# Tracing the interface of a nanobody with an HPr domain-containing protein

The starting design was a nanobody of 118 residues: EVQLVESGGGVVQPGGSLRLSCAASGFTYSNYDDYWYRQAAGIERELIATILANGNTAYVDSVKGRFTISRDNSENTMYLQMNSLRAEDTGLYYCARVLLQRELELYWGQGTLVTVSS

Its target was an HPr domain-containing protein from Lactobacillaceae, or possibly one domain of it: MKTIGFPLHEEITAIDEASALQRICQRHTSKATIRVRDIEINPREQVELATLGNYGGKFIRVVTDGPDEAQLATAIHQQLVKDKYCDY

Predicted complex (target, then binder):
């Protein structure tokens, strides 16, 4: 199991970036969960990813568990940076 | 008992307009996101528009500038104004609501059919 954490960008508005995250999760075998406040988001579900738009500026955690957990955690983080969900 | 009911679908010519409505009833939880999805024959259901609990809206590129999502909380109704309709907009349109609880709850309407044909 791998966990990484970082703050979300203050403004998050684009649906298209949520769809890219869904595709990344679908290409891996490990399970992933995004945690924000007291909510758990399944990044394989586009509608759940879209809810991240409510949590600009909040700290999130990406939790991965499985054979490719490290690769999936890195890929999710990199995609969040590309999609401007976070700066780093 | 919670319920989402779509209406306003129909047959329209290319370049035409339709307004879809999604009437919500029985919901007591006040923190939620609302969505429109569509499904063309042989294709997976796709998210096209969202209106978040904070009021922010977002659209996929294929509908930006043509479709507008809105919500009237006093009527418990969400809308999708569709302008400049194209044949590729033909499909079954669903509204959806996600309750922003610890375990997210997703609810779907039954769908309303939109046909754009000349």
């Amino acid at each position: 199991m791998k966990t990484i954490g970082f703050p979300l960008h203050e403004e998050i508005t684009a649906i298209d970036e949520a769809s890219a995250l869904q595709r990344i999760c679908q290409r891996h075998t490990s399970k992933a969960t995004i945690r924000v406040r007291d909510i758990e988001i399944n990044p394989r579900e586009q509608v759940e990813l879209a809810t991240l738009g409510n949590y600009g500026g909040k700290f999130i955690r990406v939790v991965t568990d499985g054979p490719d957990e490290a690769q999936l955690a890195t890929a999710i983080h990199q995609q969040l940076v590309k999609d401007k969900y976070c700066d780093y | 008992e919670v319920q989402l009911v779509e209406s306003g679908g129909g047959v329209v010519q290319p370049g035409g307009s339709l307004r879809l409505s999604c009437a919500a009833s029985g919901f007591t939880y006040s923190n939620y996101d609302d969505y429109w999805y569509r499904q063309a024959a042989g294709i997976e259901r796709e998210l096209i528009a969202t209106i978040l609990a904070n009021g922010n809206t977002a659209y996929v590129d294929s509908v930006k500038g043509r479709f507008t999502i809105s919500r009237d909380n006093s009527e418990n109704t969400m809308y999708l104004q569709m302008n400049s309709l194209r044949a590729e907009d033909t499909g079954l349109y669903y509204c959806a609501r996600v309750l922003l609880q610890r375990e997210l709850e997703l609810y779907w309407g039954q769908g309303t059919l939109v046909t754009v044909s000349s």

Residues are numbered sequentially along each chain, without an antibody scheme. All structures were predicted, and each effect came from comparing computed interfaces rather than from measurement.

The nanobody used its framework and all three binding loops (CDRs). Binder Y35, V98 and L106 gathered around V47 on a target helix, while binder L47, T50, A58 and V60 covered target I15. D33 in CDR1 and residues 52 to 54 in CDR2 met target N54, and CDR3 reached the target strand carrying I39 and E40. This design was the first running best.

Mutant 1. L52I replaced a CDR2 leucine that lay against target G53 and N54. The mutant was predicted to bind far worse than the running best, and it could not be placed reliably on the target. Isoleucine is as large as leucine but branches closer to the backbone, which may have suited this spot poorly.

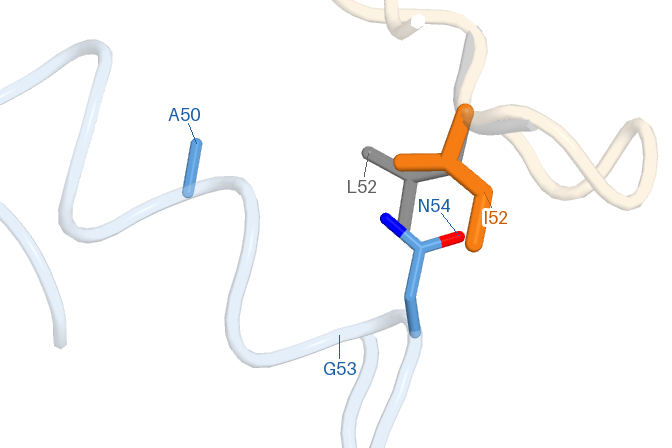
L52I overlaid on the earlier pose, with the old side chain gray, the new one orange and target A50, G53 and N54 blue. In every panel, a dashed line is a polar contact in that particular model; a bond that most other predictions lack is treated as absent in the text.

Mutant 2. L52Q changed the same leucine, and Q101V changed a CDR3 residue that grazed target I39. Predicted binding was about the same, and neither replacement was kept. Binder Q52 still rested on target G53 and N54, suggesting that a side chain without early branching could fit there even if polar. Elsewhere, binder V98 gained target T51, but binder T50 lost target I15.

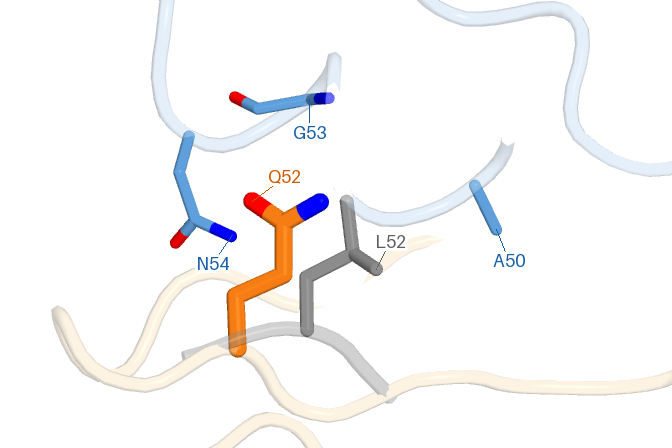
L52Q beside target A50, G53 and N54.

Mutant 3. D33E, N54G, Y59G and L104V came together. Binder D33 and N54 had both hydrogen-bonded to target N54, binder Y59 had brushed target I15, and binder L104 had lain on target I39 and E48. The calculation strongly disfavored the mutant and gave no trustworthy pose. Disturbing polar and nonpolar contacts at once may have been too much, but no single replacement could be blamed.

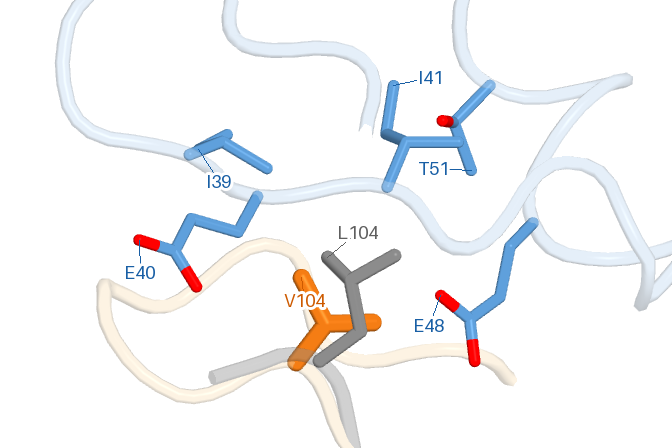
L104V overlaid on the earlier pose, near target I39, I41 and E48.

Mutant 4. D33T, T50I, R102L and L104E again altered binder positions 33 and 104, along with a threonine touching target I15 and an arginine whose backbone bonded to that of target E40. This mutant was predicted to bind worse, and its placement was uncertain. One possible cause was repulsion between the new glutamate and target E48.

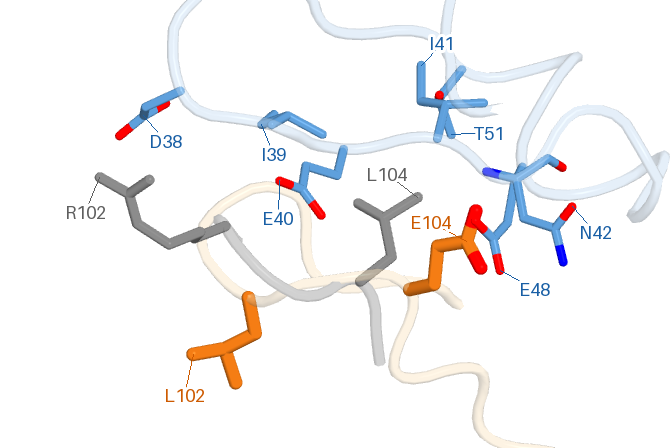
L104E and R102L overlaid on the earlier pose, near target I39, E40 and E48.

Mutant 5. A58N replaced a small side chain resting on target I15, and Q101F replaced the glutamine at the edge of target I39. The pair was heavily disfavored by the calculation. No dependable pose emerged, though a larger, polar asparagine was plausibly a poor partner for the target's isoleucine.

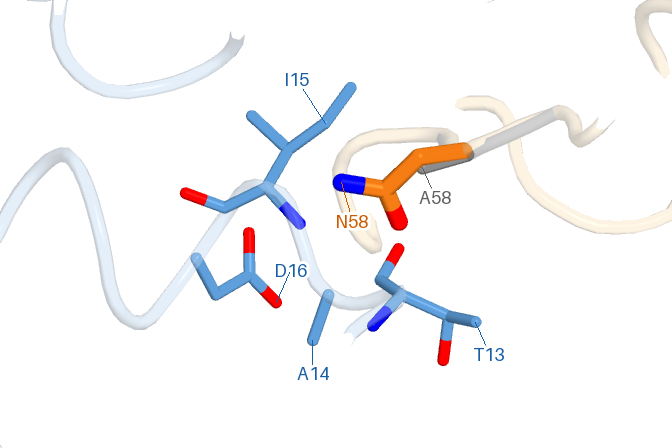
A58N overlaid on the earlier pose, near target T13, I15 and D16.

Mutant 6. A53G changed a residue whose backbone hydrogen-bonded to target N54, and V98I enlarged one that touched target V47. The calculation had no clear preference, so the running best stood. Binder I98 leaned on target E48 and T51 instead, while the backbone bonds from binder positions 53 and 54 to target N54 disappeared. Gains and losses may have cancelled.

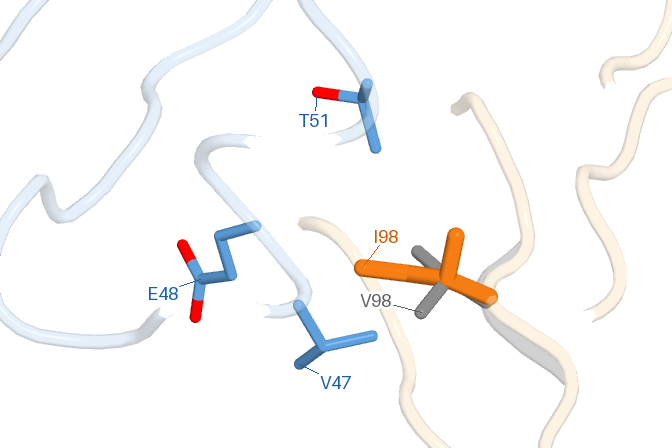
V98I beside target V47, E48 and T51.

Mutant 7. Y59F removed a hydroxyl from the tyrosine that skimmed target I15, and L104Y put an aromatic ring where leucine had met target I39 and E48. Predicted binding was far worse, with no reliable pose. The ring may have been too bulky for position 104, although the lost hydroxyl could also have mattered.

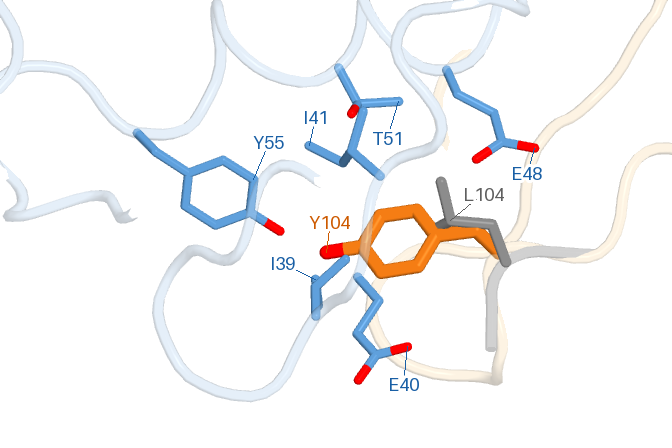
L104Y overlaid on the earlier pose, near target I39, I41, E48 and Y55.

Mutant 8. A58V and Y59F altered residues beside target I15, while Q101L and R102F altered those along target I39 and E40. The calculation strongly disfavored this combination and could not settle its position. Losing a positive charge near an acidic strand was one possible reason, and crowding at target I15 was another.

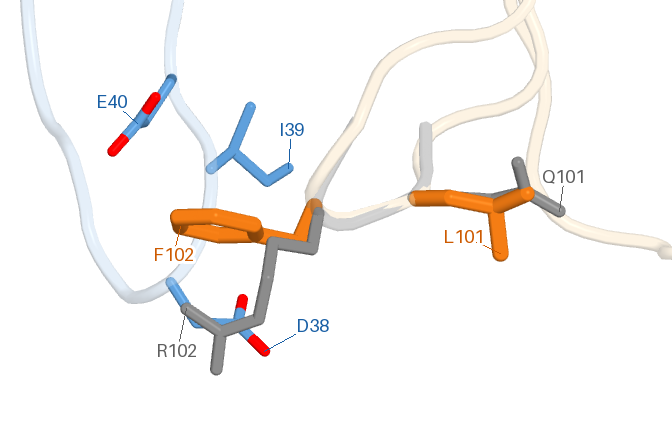
R102F and Q101L overlaid on the earlier pose, near target D38, I39 and E40.

Mutant 9. N56K put a lysine at a CDR2 position that had no lasting contact with the target. Predicted binding was essentially unchanged, and the replacement was set aside. The lysine did form a salt bridge with target E11. Such pairs often add little when exposed, because water competes for both charges.

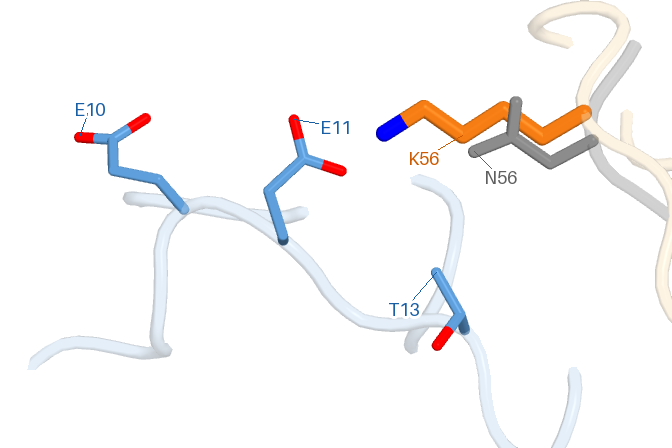
N56K beside target E10, E11 and T13.

Mutant 10. L106V shortened a CDR3 side chain that sat against target V47. The mutant was predicted to bind better and became the running best. Valine kept that contact, binder Y37 and W108 joined it on target V47, and binder V98 reached target T51. Some contacts were lost, including the hydrogen bond from binder Y35 to the backbone of target V47. The smaller residue may have let its neighbours close around the target's valine.

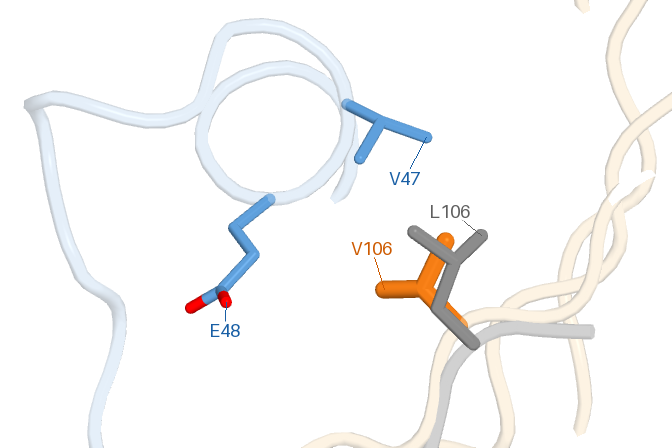
L106V beside target V47 and E48.

Mutant 11. D33I replaced the aspartate bonded to target N54, and V106W replaced the new valine on target V47. Against the updated running best, the mutant was predicted to bind far worse. Its pose was unresolved, but isoleucine's side chain could not have kept the hydrogen bond, and tryptophan may have crowded its neighbours.

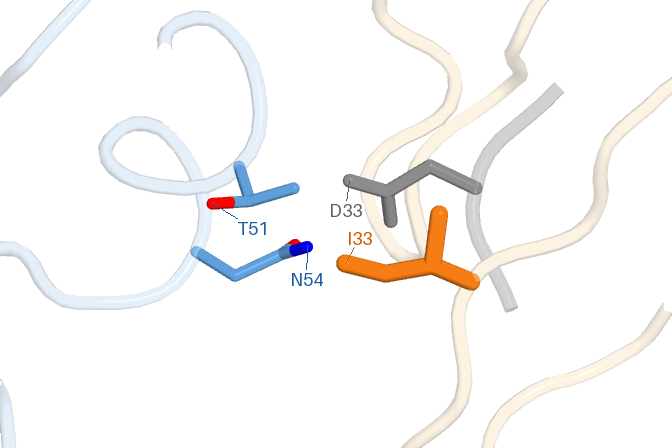
D33I beside target T51 and N54.

Mutant 12. N56K was tried again, now with binder V106 present, and the asparagine again had no stable partner. The calculation rated the mutant about level with the running best, and it was not kept. This time the lysine made no persistent contact, consistent with a position of little influence.

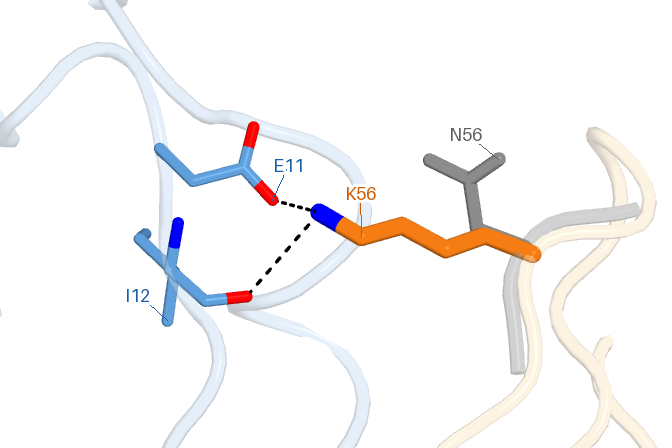
N56K beside target E11 and I12.

Mutant 13. D33L alone replaced the aspartate that hydrogen-bonded to target N54. It was disfavored by the calculation. Leucine nestled against target T51 and N54 without that bond, and binder L104 lost a contact it had by then made with target I41. Nonpolar contact apparently could not substitute for the polar one.

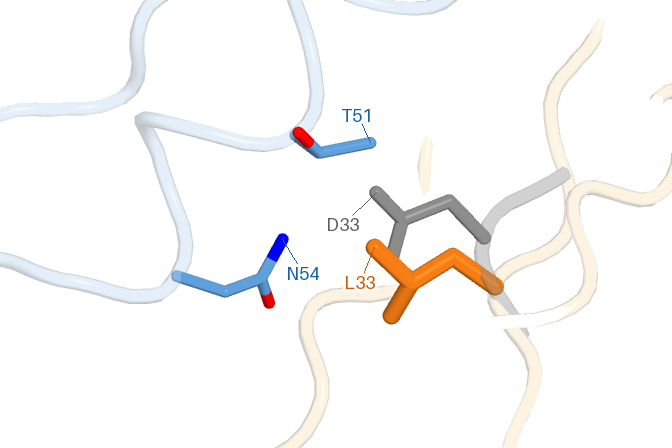
D33L beside target T51 and N54.

Mutant 14. Y35M was paired with N56K. The CDR1 tyrosine had touched target V47 and A50 and bonded to the backbone of target T51, while the asparagine had no regular partner. The calculation favored the pair, and both entered the running best. Methionine kept the two nonpolar contacts, lysine found no steady contact, and binder L104 lost target I41. Since N56K alone had been neutral in this background, Y35M was the likelier cause, though the contacts did not explain the gain.

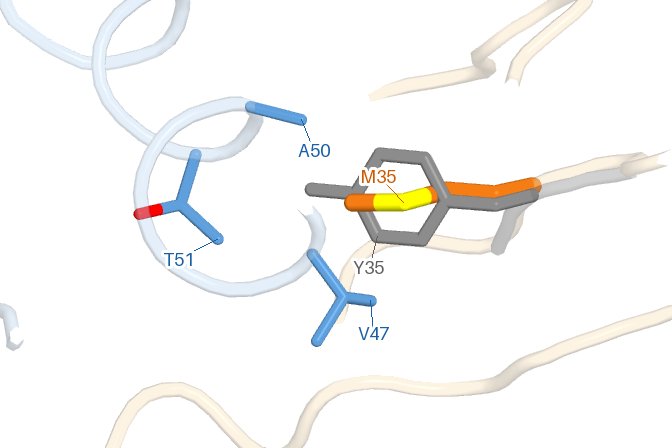
Y35M beside target V47, A50 and T51.

Mutant 15. A58L and Y59R changed residues in light contact with target I15, L100N changed one resting on target T51, and R102F changed the backbone partner of target E40. The mutant was predicted to bind far worse, with no convincing pose. It shared R102F and a larger residue at position 58 with mutant 8, which made both suspect without isolating either.

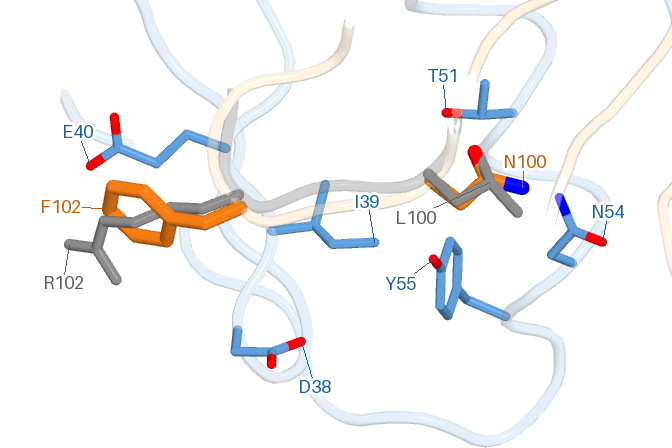
R102F and L100N near target D38, I39, E40 and T51.

Mutant 16. V98L, Q101R, E103P and V106L all lay in CDR3. Binder V98 had touched target T51, binder Q101 had grazed target I39, binder E103 had no stable contact, and binder V106 had rested on target V47. The calculation favored this mutant, and it became the running best. Binder L98 and L47 now met target V47, and binder D33 gained a hydrogen bond to target T51. Binder R101 only brushed target I39, P103 and the restored L106 had no steady partners, and binder R102 lost its backbone bond to target E40. Repacking around target V47 may have helped, as may a stiffer, more positive loop near acidic residues, but these effects could not be separated.

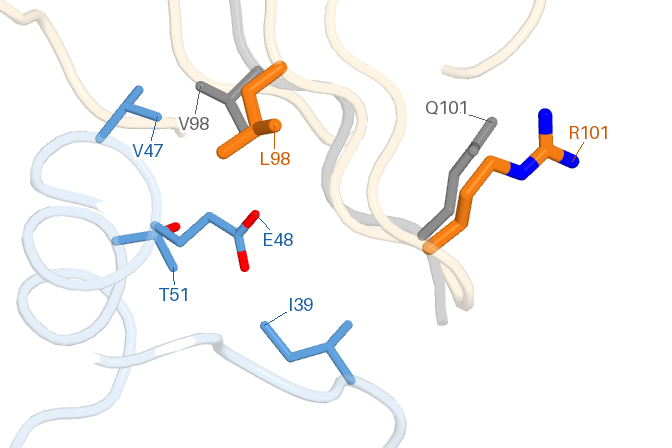
V98L and Q101R near target I39, V47, E48 and T51.

Mutant 16 was the best design overall: EVQLVESGGGVVQPGGSLRLSCAASGFTYSNYDDMWYRQAAGIERELIATILANGKTAYVDSVKGRFTISRDNSENTMYLQMNSLRAEDTGLYYCARLLLRRPLELYWGQGTLVTVSS

It differed from the start by Y35M, N56K, V98L, Q101R and E103P, with position 106 back at leucine. It was predicted to bind far better than the starting design, although its modelled interface was only moderately confident. In that model, binder K56 and R102 formed salt bridges with target E11 and E40, respectively.

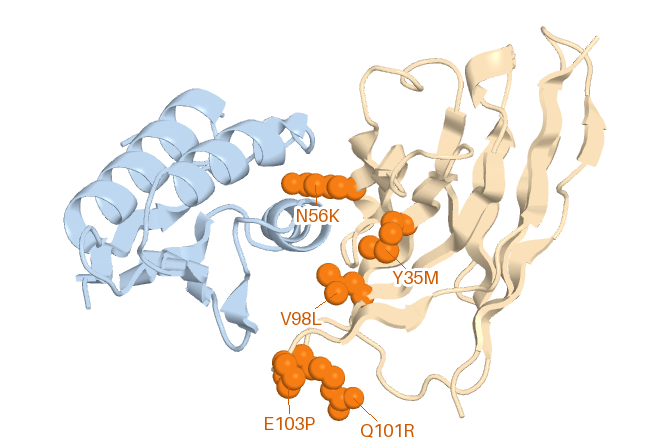
The whole final complex, with the target pale blue, the binder pale orange and side chains that differ from the start as orange spheres.

For this target, the predictions favored medium-sized nonpolar side chains around target V47, supplied finally by binder M35, L47 and L98. The best residue at binder position 106 seemed to depend on its neighbours. Favored designs also retained binder L100 against target T51, binder L104 against target I39 and E48, and small residues at binder positions 50 and 58 beside target I15.

At target N54, the predictions favored hydrogen bonds from binder D33 and the CDR2 backbone, with leucine or glutamine alongside at binder position 52. Near target E40, every favored design kept binder R102, whereas adding lysine at position 56 did little alone. The clearest things to avoid were isoleucine at binder position 52 and leucine at 33, each disfavored on its own. Every mutant that replaced binder D33, A58, Y59, R102 or L104 was predicted to bind worse, though the last four positions were only ever changed in combinations.